The target is a bacterial GIY-YIG domain-containing protein.

Target sequence: MHYVYILKSLKDDDLYVGQTEDLKKRFKEHNDGKSISTKARRPFKLIYYEAYETSQLAIVRERSIKKFGQSYYQIKKRIGLI

Starting minibinder sequence: QLDDPSLTVNDDGTVTVTFDGRTYTARASEERREYLRSSRGFAVTLEEDGRSVAVGPPDDPDRPPLELVLQ

All structures and binding outcomes described here are computed rather than measured.

In trial 1, R22K/R40P/P57V is predicted to outperform the starting binder, and becomes the working design. Binder Pro40 keeps the backbone hydrogen bond to target Glu53 but loses arginine's contact with target Leu57. Val57 preserves the backbone bond to target Arg78, Lys22 makes no lasting contact, and Asp4 gains contacts with target Asp22 and Lys24. Proline may steady its loop, though no replacement is tested alone.

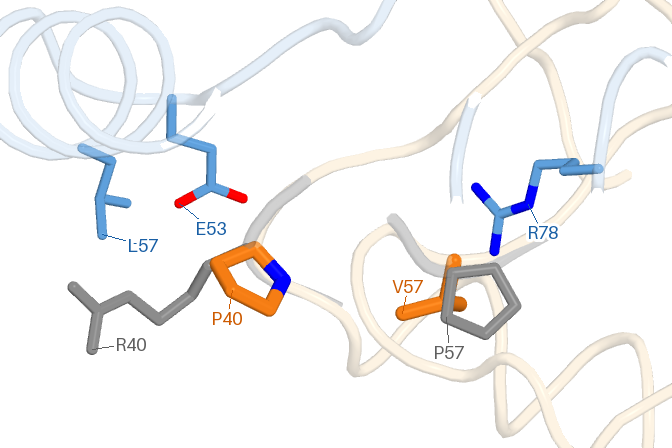
R40P and P57V beside target Glu53, Leu57 and Arg78, with old side chains gray, new ones orange and target residues blue. These views use one predicted model apiece and draw its polar contacts as dashes; the text follows the consensus of the predictions, so the two can differ.

Carrying D20E/P40H/V44Q in trial 2, the binder is predicted to be far weaker than the working design, and has no reliable placement on the target. Beforehand, Asp20 forms a salt bridge with target Lys24, Pro40 bonds to target Glu53, and Val44 pairs with and rests against target Tyr49. Polar glutamine may suit that aromatic surface poorly.

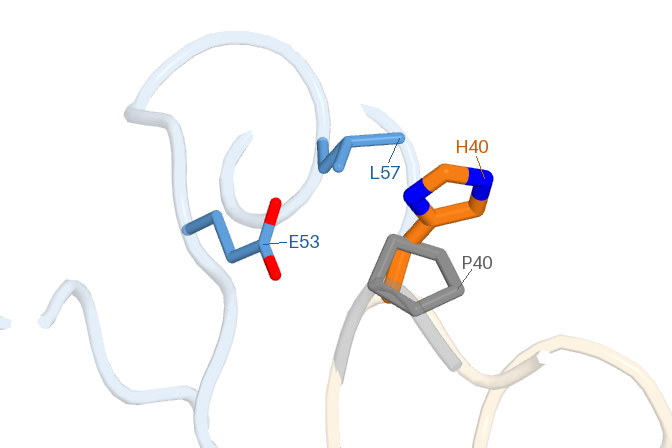
P40H beside target Glu53 and Leu57.

In trial 3, L2D/D4H/V44F seems strongly unfavorable to predicted binding. Phe44 keeps valine's contacts with target Tyr49, and position 2 stays unengaged. His4, however, trades contacts with target Tyr3, Asp22, Leu23 and Lys24 for target Met1. Pro5's backbone bond and Asp20's salt bridge also go, suggesting that this end of the interface shifts.

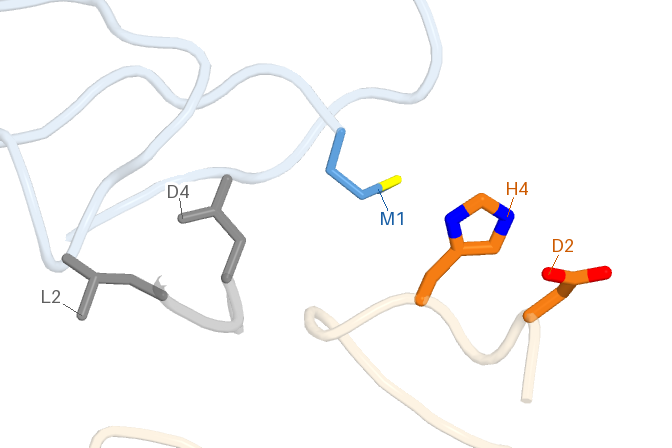
D4H and L2D with target Met1, the old binder laid onto the new pose.

Trial 4's set, P5V/T45F/E48P, is predicted to underperform the working design by a wide margin. Phe45 extends threonine's contact with target Ile79 to target Tyr48 and Arg78, and Pro48 gains a backbone bond to target Lys45. Yet Val5 loses target Leu23, and Asp4 leaves target Tyr3 and Asp22. Gains in one patch need not improve the whole.

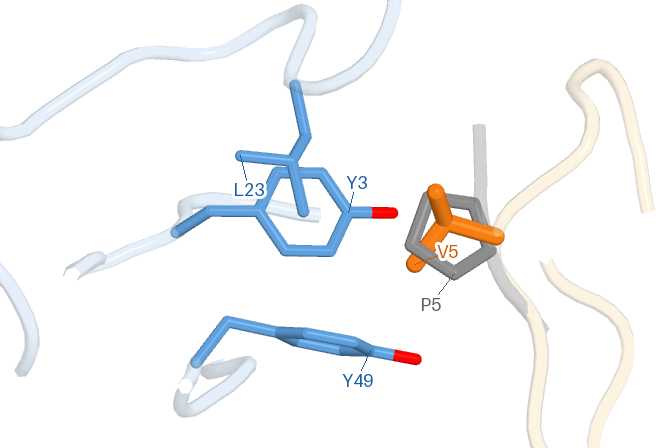
P5V beside target Tyr3, Leu23 and Tyr49.

With L2P/F19L/L46Y in trial 5, the binder is expected to be much weaker. Leu19 gives up phenylalanine's contact with target Leu46 and only grazes target Tyr49, while Pro2 stays unengaged. Binder Tyr46 keeps leucine's contacts with target Leu46 and Ile47 and adds target Tyr49. Lost packing at 19 or excess bulk at 46 could be responsible.

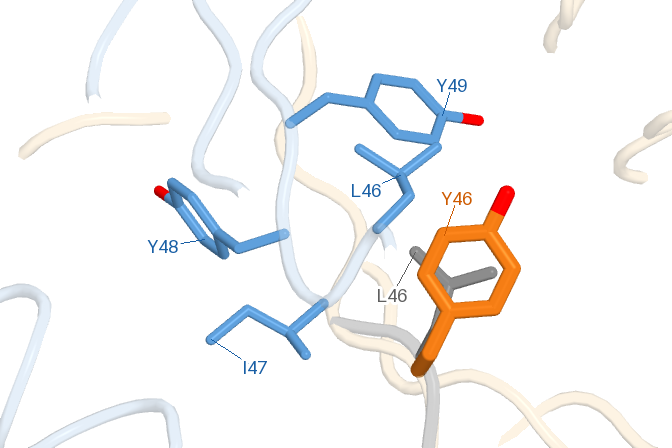
Binder L46Y against target Leu46, Ile47, Tyr48 and Tyr49.

In trial 6, D4R/F19H/T45I appears favorable to predicted binding and is carried forward. His19 exchanges contact with target Leu46 for packing and a hydrogen bond with target Tyr49, as its polar ring allows. Ile45, branched like threonine but nonpolar, reaches target Tyr48 and Arg78 as well as Ile79. Arg4 gives up aspartate's hydrogen bonds but removes a negative charge beside target Asp22. Any of the three could contribute.

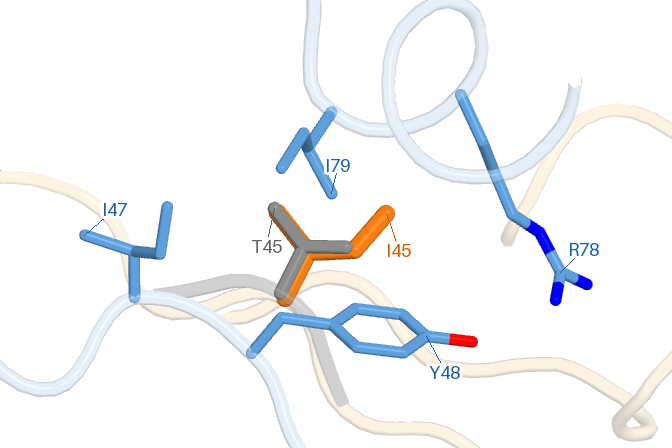
T45I among target Ile47, Tyr48, Arg78 and Ile79.

Trial 7's set, Q1D/D60E/E67V, is predicted to fall far below the working design, with no dependable pose. Gln1 and Glu67 have no lasting target contact to lose, and Asp60 only brushes target Arg78, so the contacts do not explain the result.

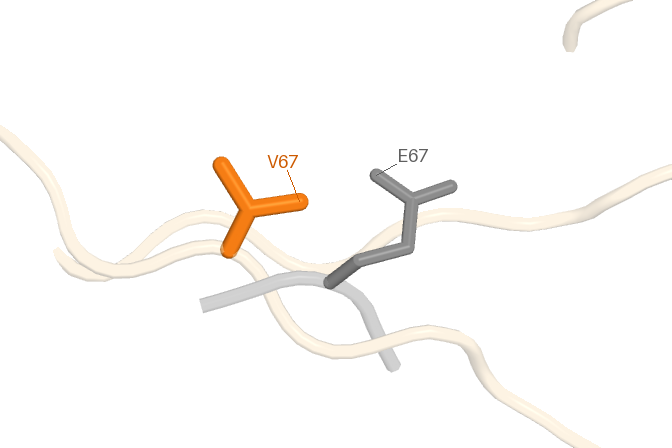
E67V, with the variant laid onto the earlier design's pose and no target residue near enough to draw.

Carrying F42I/L46M/D59N in trial 8, the binder is predicted to be weaker. Ile42 keeps the backbone bond to target Ala51 but loses the ring's packing there, and neutral Asn59 cannot keep the salt bridge to target Arg61. Hydrogen bonds from His19 and Pro40 also disappear. Met46 reproduces leucine's contacts, making the other replacements likelier causes.

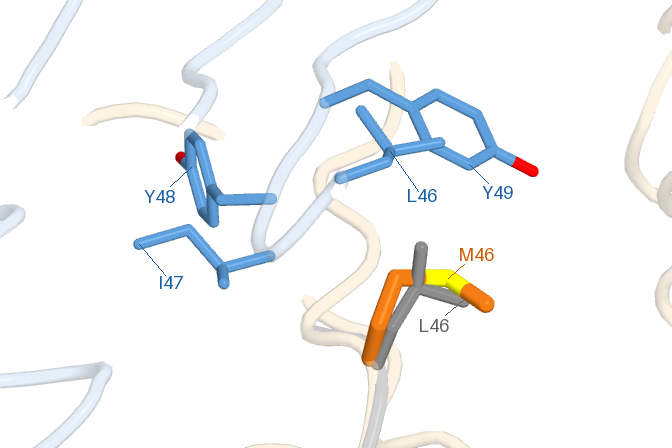
Binder L46M against target Leu46, Ile47, Tyr48 and Tyr49.

In trial 9, L2P/T23P/D60E seems to favor predicted binding and joins the working design. Positions 2 and 23 remain unengaged, and Glu60 skims target Arg78 as aspartate does. The contacts offer no explanation, though the prolines might stiffen the binder. L2P and D60E both appear in earlier losing sets, so a poor set does not condemn every member.

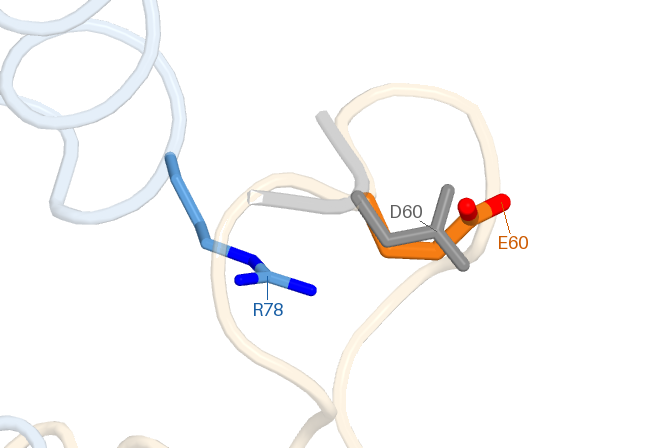
D60E beside target Arg78.

Trial 10's set, D3Q/A43F/L46F, is predicted to underperform badly, and yields no trustworthy pose. It removes the charge that pairs Asp3 with target Lys24, and enlarges both Ala43, which lies against target Tyr48, and binder Leu46, which lies against target Leu46, Ile47 and Tyr49. The new rings may hold the paired strands apart.

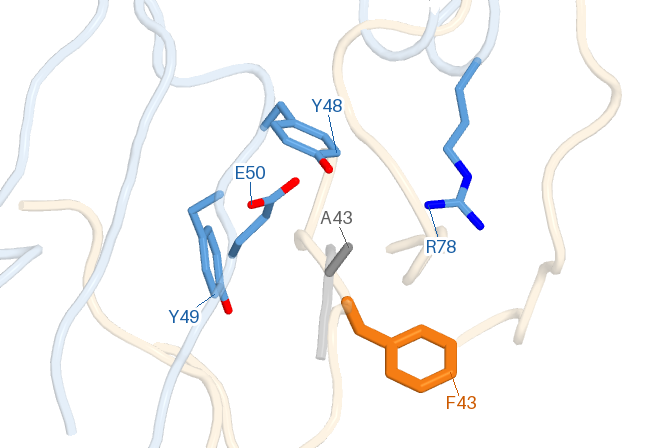
A43F near target Tyr48, Tyr49, Glu50 and Arg78, the variant laid onto the earlier design's pose.

With P58L/R63Y/P65F in trial 11, the binder is expected to be weaker. Leu58 still touches target Glu50 and Tyr52, Tyr63 gains a backbone bond to target Arg78, and Phe65 adds target Tyr48. Meanwhile, Ile45 and Val57 lose their hold on target Arg78, and Asp59 loses its salt bridge. The bulkier loop may win contacts by displacing more useful ones.

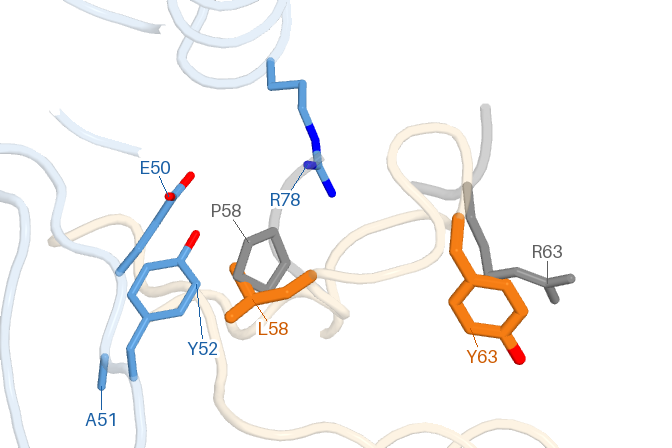
P58L and R63Y with target Glu50, Ala51, Tyr52 and Arg78.

In trial 12, V44A/L46F/E48S appears highly unfavorable to predicted binding, leaving the binder's placement uncertain. Alanine offers less surface than Val44 presents to target Tyr49, and serine cannot replace Glu48's salt bridge with target Lys45. An aromatic residue at binder position 46 again accompanies a large loss, though never in isolation.

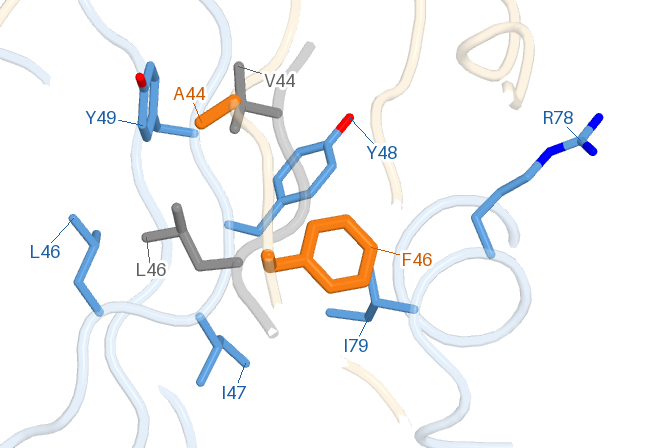
Binder L46F and V44A with target Leu46, Ile47, Tyr48, Tyr49, Arg78 and Ile79.

Trial 13's set, D3R/P5I/I45F, is predicted to stand far below the working design. Arg3 loses the salt bridge to target Lys24, as expected of a charge reversal. Ile5 adds target Leu23 and Phe45 keeps isoleucine's partners, but Pro40 loses target Glu53 and Leu57. The broken charge pair is one plausible cause, and a shift imposed by the larger ring is another.

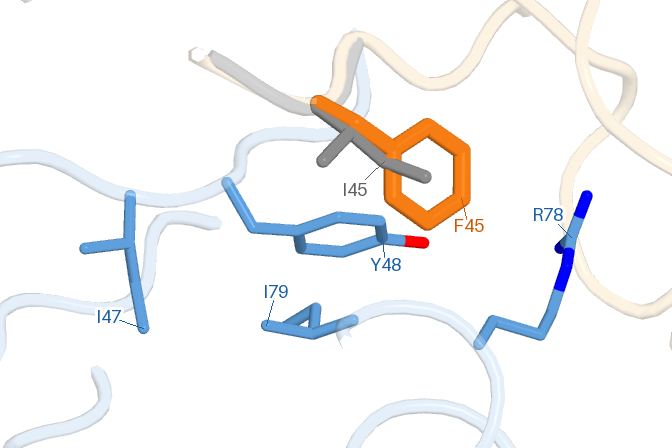
I45F among target Ile47, Tyr48, Arg78 and Ile79.

Carrying Q1S/R27P/F42Y in trial 14, the binder is predicted to bind about as well as the working design, which stays unchanged. Tyr42 retains phenylalanine's packing and backbone bond with target Ala51 and adds target Met1, suggesting that either ring serves. Ser1 loses only a faint contact with target Asp22, and position 27 remains unengaged.

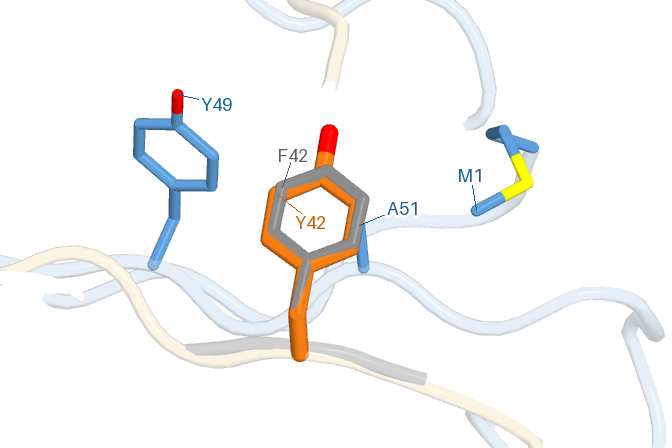
F42Y beside target Met1, Tyr49 and Ala51.

In trial 15, R4E/G41A/E47Q seems inconsequential for predicted binding and is not kept. Glu4 turns a glancing contact with target Tyr3 into a hydrogen bond, and Ala41 settles against target Tyr52, which glycine hardly reaches. Binder position 47 has no lasting partner either way. The added contacts bring no evident net benefit.

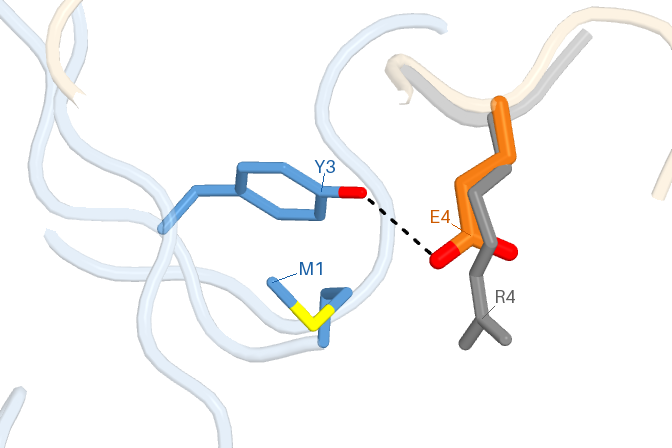
R4E beside target Met1 and Tyr3.

Trial 16's set, D3K/V57A/P58I, is predicted to underperform the working design severely. Ala57 keeps the backbone bond to target Arg78, and Ile58 still meets target Glu50 and Tyr52. Lys3, however, loses the salt bridge to target Lys24, while Pro40's contacts and Asp59's salt bridge also go. Charge reversal may again matter, as may a looser loop without Pro58.

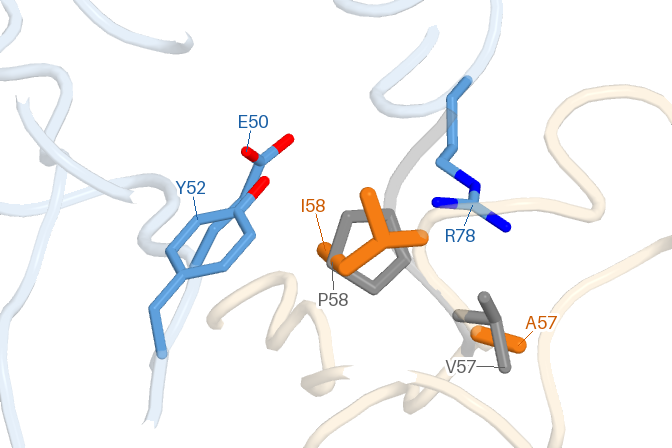
P58I and V57A with target Glu50, Tyr52 and Arg78.

With R4E/K22R/G41A in trial 17, predicted binding is essentially no different, and the working design stays. Glu4 again bonds to target Tyr3 and Ala41 again rests on target Tyr52, replacing marginal contacts. Neither lysine nor arginine at binder position 22 engages the target, consistent with a tolerant site.

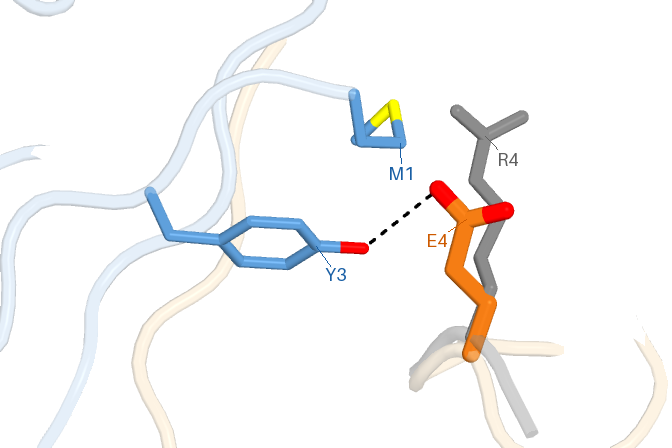
R4E with target Met1 and Tyr3.

The best design overall comes from trial 9. It combines R22K/R40P/P57V, D4R/F19H/T45I and L2P/T23P/D60E, has a confidently modelled interface, and is predicted to bind far better than the starting binder.

Final sequence: QPDRPSLTVNDDGTVTVTHDGKPYTARASEERREYLRSSPGFAVILEEDGRSVAVGVPDEPDRPPLELVLQ

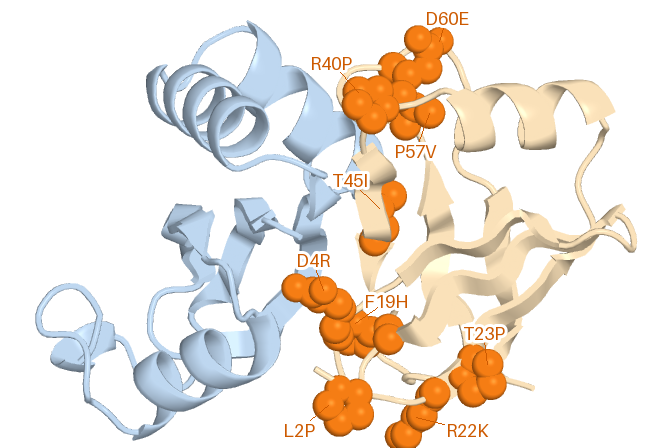
The whole final complex, with the target pale blue, the binder pale orange and side chains that differ from the start as orange spheres.

The predictions favor a binder strand whose positions 42, 44 and 46 pair backbone to backbone with target Ala51, Tyr49 and Ile47, extended by Pro40's bond to target Glu53. Along that strand they favor phenylalanine or tyrosine at 42, small alanine at 43, and aliphatic Val44, Ile45 and Leu46. Beside it, His19 offers target Tyr49 a ring that can hydrogen-bond, Pro5 covers target Tyr3 and Tyr49, and Pro58 covers target Glu50 and Tyr52. Around this core they favor acidic side chains, with Asp3 and Asp20 facing target Lys24, Glu48 facing target Lys45, and Asp59 facing target Arg61.

The predictions disfavor sets that put aromatic rings at binder positions 43 to 46, neutralize or reverse those acids, or replace Pro5 or Pro58, even when new contacts appear. Because every trial changes several residues together, each preference is an inference from combined replacements.